# Reading the interface between a minibinder and asparaginase

Target, asparaginase: MIQVFVTGGTFDKEYNYITGELYFKDTHLKEMFERGRSEVPIDVKTLMMIDSLEMGDDEHSIIVYNCRKAESNRILLTHGTDRMVDTARVLAEAGIAGKTIVLTGAMIPYAFGMSSDGFFNLGSALAFVQVLPPGIYIVMNGRYFEWNKVRKNRQTGTFEELEDK

Starting minibinder: GEKDKREIRELAGELLRIIEMYQKGEGSPKEIKELLVKGLKKLEKLPLPKRLKSNIRLYMSIAEFPPDSDLKMFVKYLEKFVRHVERAAR

Structure prediction before any mutation:
């Protein structure tokens, strides 16, 4: 059983075809797992539906609390990419022992269909969360990263390893 | 104010012209992305509702890195949003 927590981000933006507005309604994750024909037992719980730039200490506390209290030791967290490294750091510093926590997200809304990176990142994250040892990880762009060895390259929109030490 | 509304409409018009350039085959995908991001940055700084500013930031993020093969669909989505912003400034 994998616990999936939803926090919002580009994964779950809808598209208004009249106004072009991007907005939150419901998570797409159950649909995405169904479309991917996933056979992995999962439980999906929505914690919040906000852009990661709006996250503060209260939102991070909610995420930490739920990750700590989850019965599963394998947690997949969907998150906006702008503050994903910050949330990963908060989780790592919270001292949650014995759990594998994988953060993932999308740069392009699932609602944009085949142009979205959401399906690819979700599938990768689902695979990595089942096999990685206890720790906090970011899974994006077909790669996995330890929480303290990664940054978002804002020129390319991709995640990459920190080069120092 | 009325001056702010005029500036919003002018920037929206500039963005629509950049989109039209791309649709006519003018400019490389890299040049179009750079022009769109620049225009969206200017638009974000104007007095717009928080919801619209949030969308501008998201469109900027998407514009920075979509594969060139997806730029055609991206500008189609963005065009509707930019026209909506323009109408809201009337």

All structures and binding outcomes here are predictions from computed models of the complex, not measurements.

## Binder helices 3 and 4

Problem: Is a binder with tyrosine 77 to valine and phenylalanine 81 to isoleucine predicted to outperform the starting design?

Solution: No, it is predicted to underperform by far, and the start remains the running best. On binder helix 4, Tyr77 rests against target Tyr15 and Phe112, while Phe81 covers target Gly20 and Glu21. With both rings replaced, the model cannot place the binder reliably. Smaller, branched side chains may cover these surfaces poorly, but neither replacement can be blamed alone.

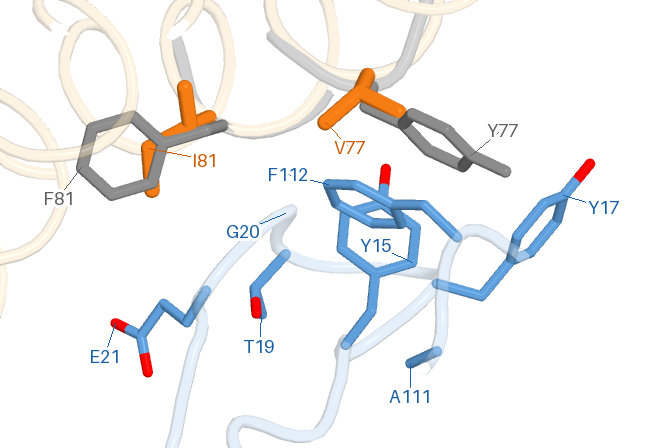
Tyrosine 77 to valine and phenylalanine 81 to isoleucine, with old side chains gray, new ones orange, and target residues including Tyr15, Gly20, Glu21 and Phe112 blue. Here and below, any dashes link polar atoms that lie close in one sampled model; the discussion ignores those that don't recur across predictions.

Problem: Do phenylalanine 65 to glutamate and phenylalanine 81 to lysine together hurt or help binding?

Solution: They hurt predicted binding greatly and are dropped. Phe65, on binder helix 3, lies against target Met107, Thr156 and Gly157. Once it and binder Phe81 become charged residues, no dependable arrangement of the complex emerges. Burying charges where rings sat is probably costly, though their separate shares are unknown.

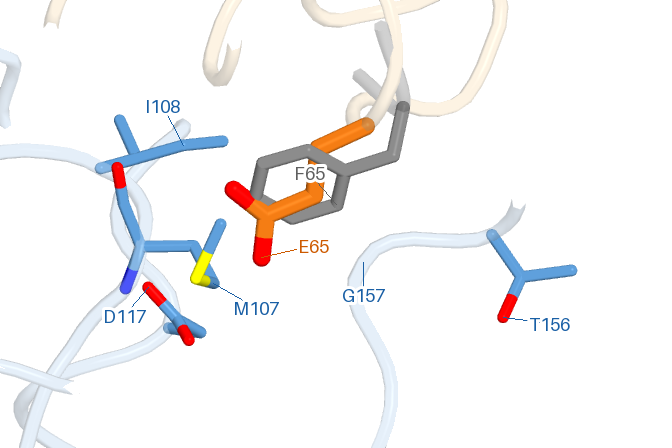
Phenylalanine 65 to glutamate, laid onto the earlier design's pose, near target Met107, Thr156 and Gly157.

Problem: How does methionine 73 to lysine change affinity for the target?

Solution: Predicted affinity is about unchanged, so methionine stays. On binder helix 4, Met73 only grazes target Ser115, whereas lysine hydrogen-bonds to the backbone of target Phe112. Binder Lys80 also settles against target Tyr17. A new hydrogen bond displaces bonds to water, which may explain the lack of gain.

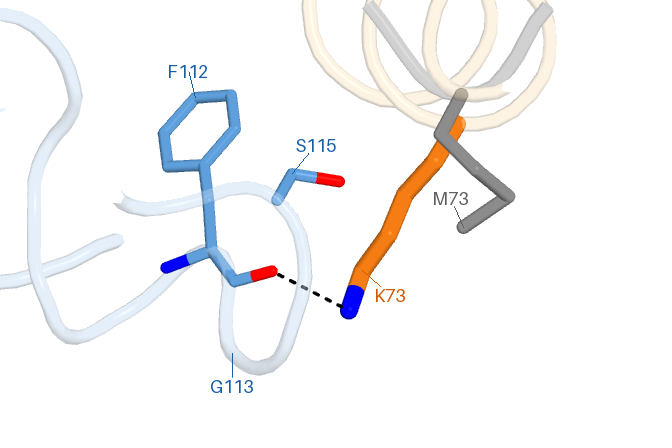
Methionine 73 to lysine, with target Phe112, Gly113 and Ser115.

## Along binder helix 3

Problem: Does the alanine 63 to valine variant outperform the running best?

Solution: Yes, it is predicted to bind better and becomes the running best. Neither residue keeps in contact with the target. Elsewhere, binder Ile62 and Pro66 gain packing against target Ile108, and binder Lys50 against target Glu54, while binder Asp70 loses its packing with target Ser115. The benefit seems indirect, perhaps a shift in how helix 3 sits.

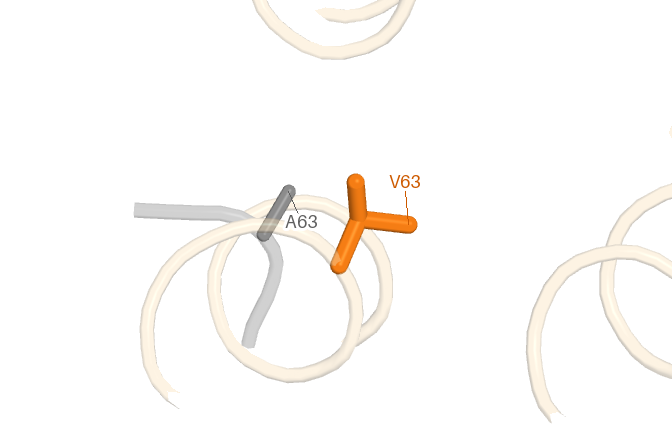
Alanine 63 to valine, with no target residue near enough to draw.

Problem: Does tyrosine 59 to leucine hurt or help binding?

Solution: It hurts in the prediction, so tyrosine stays. Both side chains touch target Leu22, but leucine has no hydroxyl to keep the hydrogen bond to the backbone of target Gly20. Binder Ile62 also loses target Pro109, and binder Lys80 its bond to target Tyr17, although binder Tyr77 gains contact with that residue. Tyr59 plausibly helps hold the binder in register.

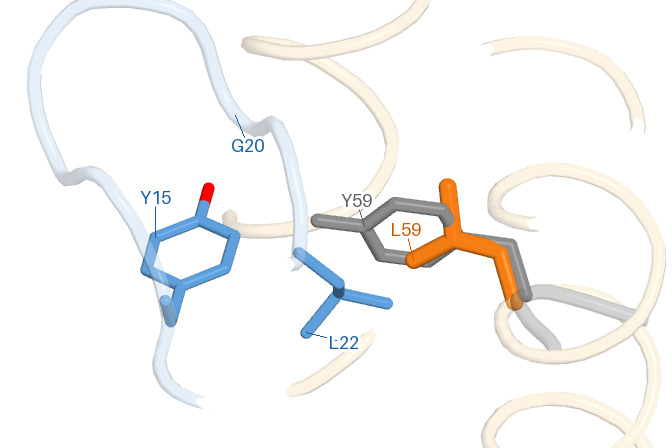
Tyrosine 59 to leucine, beside target Tyr15, Gly20 and Leu22.

Problem: How does asparagine 55 to glutamine change affinity?

Solution: It lowers predicted affinity and is not kept. Like asparagine, glutamine touches target Glu21 and Leu22 and bonds to the latter's backbone. It even adds a hydrogen bond to target Glu21, though binder Leu52 loses contact there. The longer, more flexible side chain may be harder to seat where asparagine already reaches.

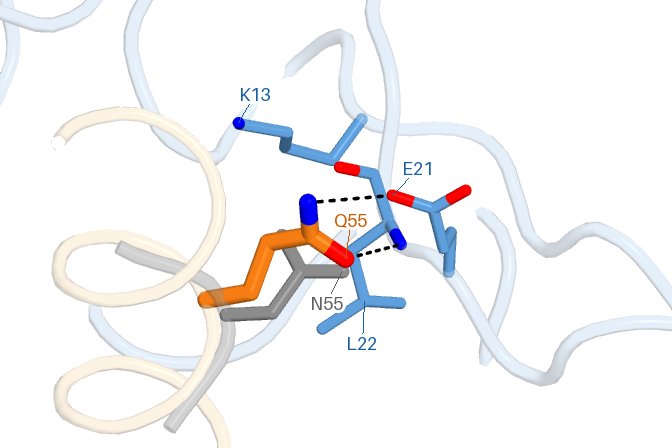
Asparagine 55 to glutamine, with target Lys13, Glu21 and Leu22.

Problem: Does the leucine 58 to aspartate variant bind better than the running best?

Solution: Yes, it outperforms in the model and is carried forward. Leucine lies against target Lys13 and Leu22. Aspartate keeps both contacts and adds a salt bridge to target Lys13 and a hydrogen bond to target Thr10. Binder Ser54 also gains a bond to that lysine, while binder Lys50 leaves target Glu54. A carboxylate likely suits this spot because it answers a positive charge that leucine cannot.

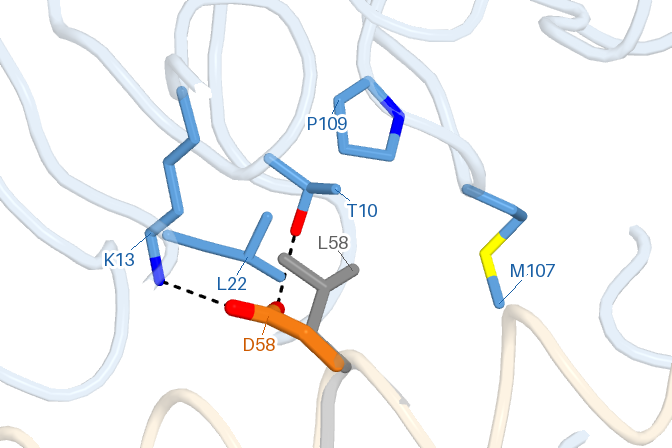
Leucine 58 to aspartate, near target Thr10, Lys13 and Leu22.

## Binder helix 4 and its neighbor

Problem: Does lysine 72 to leucine help or hurt binding?

Solution: Neither, according to the prediction, and the running best stands. This position on binder helix 4 has no lasting target contact with either side chain, which probably explains why losing the charge matters little.

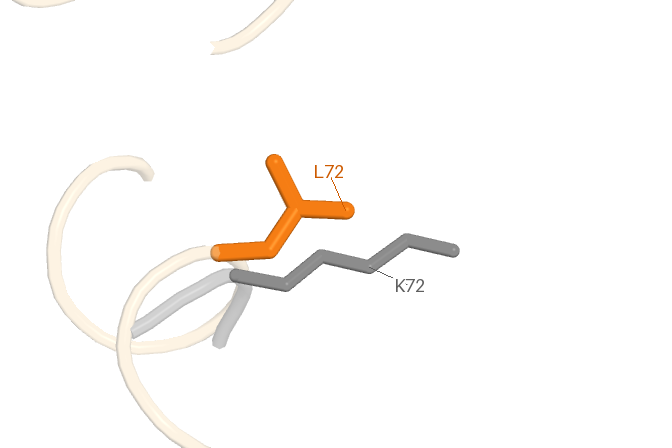
Lysine 72 to leucine, with no target residue within drawing range.

Problem: What do asparagine 55 to valine and phenylalanine 81 to threonine do to affinity?

Solution: They lower predicted affinity sharply, and both are discarded. The model gives no trustworthy placement, so new contacts cannot be read. Valine's side chain cannot reproduce the bond from binder Asn55 to the backbone of target Leu22, and threonine offers target Gly20 and Glu21 much less surface than a ring. Either loss, or both, could be responsible.

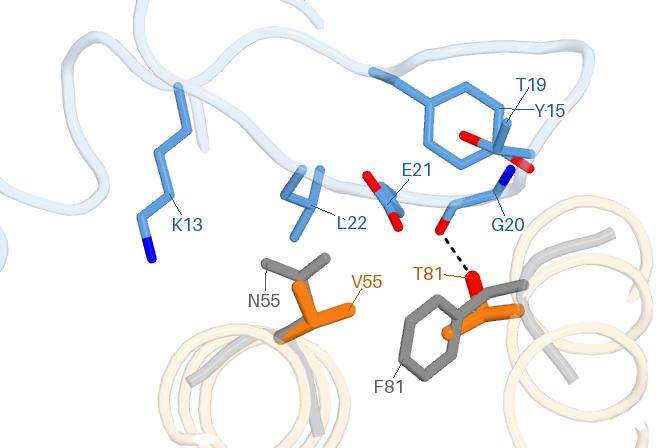
Asparagine 55 to valine and phenylalanine 81 to threonine, near target Gly20, Glu21 and Leu22.

Problem: Does a variant with phenylalanine 74 to methionine and tyrosine 77 to arginine outperform the running best?

Solution: Yes, its computed binding is better, and both replacements are kept. Binder Met74 retains contact with target Phe112 but gives up target Ser115. Binder Arg77 lies against target Tyr15 and Phe112 as tyrosine did, without the backbone hydrogen bond to Tyr15. Long, flexible side chains may fit well against these rings, but the contacts do not explain the gain, and neither replacement earns the credit alone.

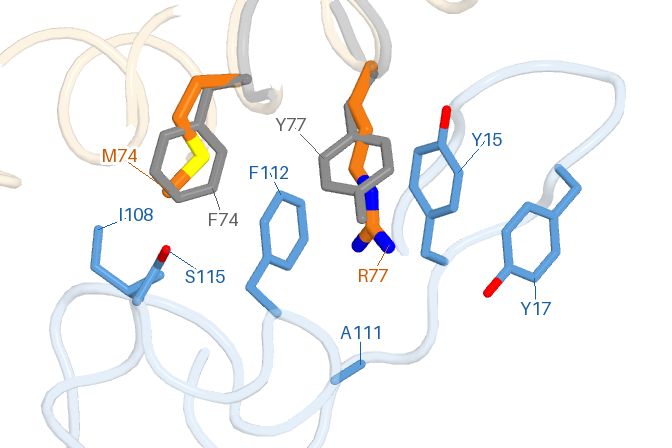
Phenylalanine 74 to methionine and tyrosine 77 to arginine, with target Tyr15, Phe112 and Ser115.

Problem: Is serine 61 to glutamine a help or a hindrance to binding?

Solution: Neither, as modelled, so serine stays. On binder helix 3, Ser61 just brushes target Met107 and Ile108. Glutamine rests against target Met107 and hydrogen-bonds to its backbone and to target Lys152. The cost of immobilizing a longer polar side chain may offset these additions.

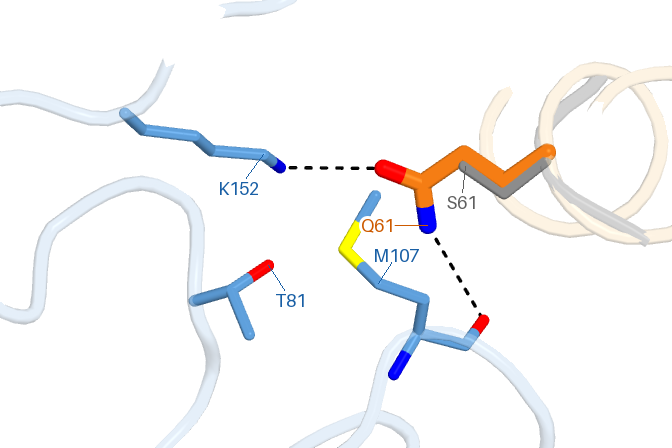
Serine 61 to glutamine, beside target Thr81, Met107 and Lys152.

Problem: How does arginine 77 to isoleucine change affinity?

Solution: It is expected to lower it, so arginine remains. Both residues touch target Tyr15 and Phe112, so the partners alone do not explain the drop. Short, branched isoleucine may cover those rings less well than the flat end of arginine or tyrosine, a reading that also fits the earlier variant containing valine here.

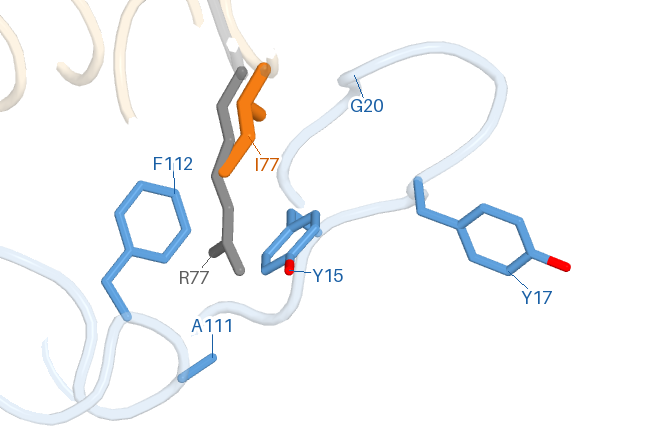
Arginine 77 to isoleucine, near target Tyr15, Tyr17 and Phe112.

## The target's loops and the binder's outer surface

Problem: Does the glutamate 64 to serine variant outperform the running best?

Solution: No, they are predicted to perform alike, and glutamate stays. Glu64, on binder helix 3, only skims target Gln155, and serine makes no persistent contact. There seems to be little here to lose.

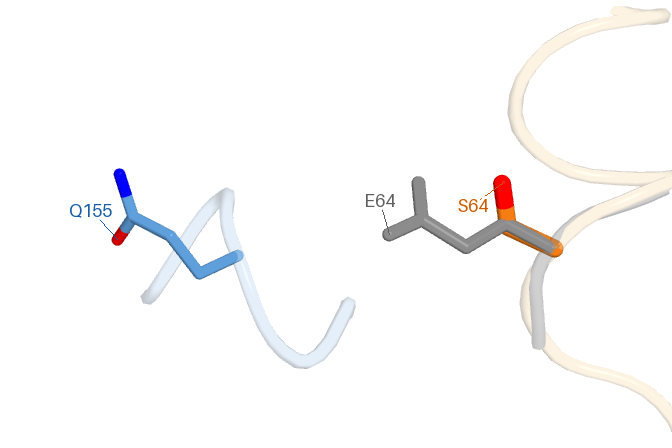
Glutamate 64 to serine, with target Gln155.

Problem: Do phenylalanine 81 to lysine and histidine 84 to phenylalanine hurt or help?

Solution: They hurt predicted binding and are dropped. Binder Lys81 still touches target Gly20, and binder Phe84 target Thr19, but both positions lose target Glu21, including histidine's hydrogen bond. Binder Lys80 also loses its bond to the backbone of target Tyr17. Despite its charge, the new lysine forms no salt bridge with the glutamate. A looser hold on this stretch probably explains the pair's result.

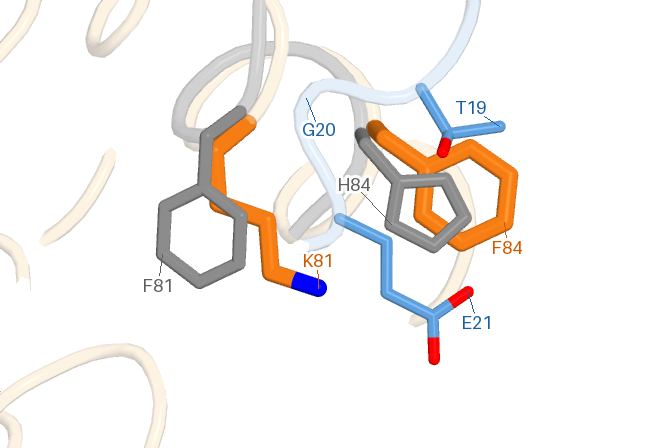
Phenylalanine 81 to lysine and histidine 84 to phenylalanine, beside target Thr19, Gly20 and Glu21.

Problem: How does lysine 72 to leucine affect affinity now that the binder carries Met74 and Arg77?

Solution: Predicted affinity again stays about level, and lysine is retained. Even with the nearby replacements in helix 4, neither side chain engages the target steadily.

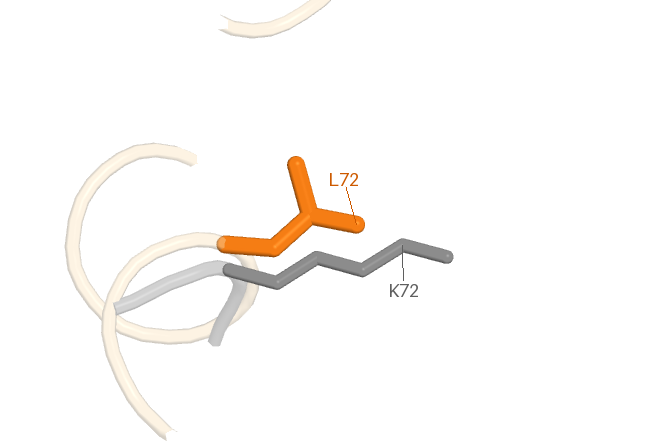
Lysine 72 to leucine, with no target residue close enough to show.

Problem: Does the lysine 80 to asparagine variant bind better than the running best?

Solution: No, their modelled binding is similar, so lysine stays. Both hydrogen-bond to the backbone of target Tyr17, and asparagine adds a bond to target Tyr15. Either donor apparently serves, with no clear reward for the extra bond.

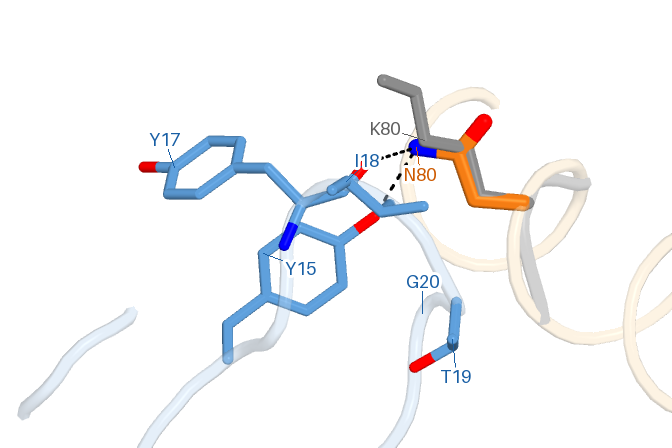
Lysine 80 to asparagine, near target Tyr15, Tyr17 and Ile18.

Problem: Does serine 61 to aspartate hurt or help binding?

Solution: It is predicted to do neither, and the running best is unchanged. Aspartate makes firmer contact with target Met107 than serine does. As with glutamine, added contact brings no clear benefit, suggesting that this position tolerates several polar side chains.

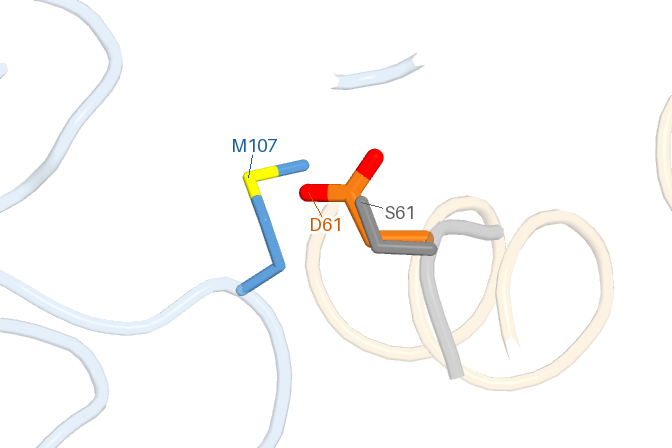
Serine 61 to aspartate, beside target Met107.

## The whole interface

The overall best carries alanine 63 to valine, leucine 58 to aspartate, phenylalanine 74 to methionine and tyrosine 77 to arginine. It is predicted to bind far better than the start, through a confidently modelled interface.

Final sequence: GEKDKREIRELAGELLRIIEMYQKGEGSPKEIKELLVKGLKKLEKLPLPKRLKSNIRDYMSIVEFPPDSDLKMMVKRLEKFVRHVERAAR

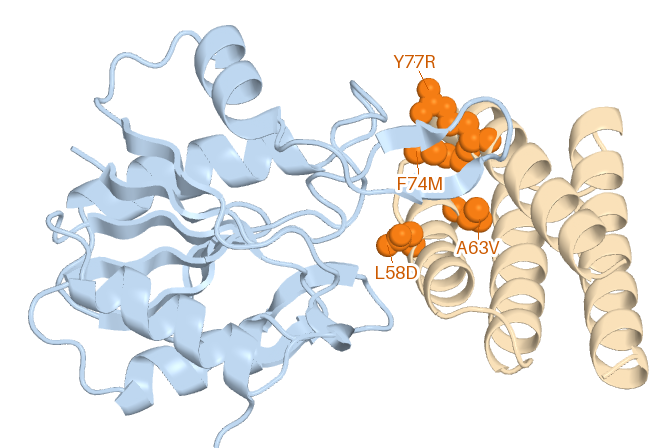
The final complex, with the target pale blue, the binder pale orange, and side chains that differ from the start as orange spheres.

On binder helix 3, the predictions favor Asp58 facing target Lys13 and Thr10, even with the like charge of target Asp51 nearby. They favor binder Asn55 and Tyr59 for bonding to the target backbone at Leu22 and Gly20, and binder Val63, apparently as indirect support. Hydrophobic binder Ile62 and Phe65 cover the target patch around Met107 and Pro109, though neither is tested alone.

On binder helix 4, they favor Met74 and Arg77 as a pair against target Phe112, with the arginine also reaching target Tyr15. They also favor keeping binder Phe81 and His84 over target Thr19 to Glu21. Every variant lacking Phe81 fares worse, although each carries a second replacement.

The predictions argue against isoleucine at binder position 77, leucine at 59, glutamine at 55, and exchanging the rings at 65 and 81 together for charges. The replacements tried at binder positions 61, 64, 72, 73 and 80 make little predicted difference, even when they add hydrogen bonds.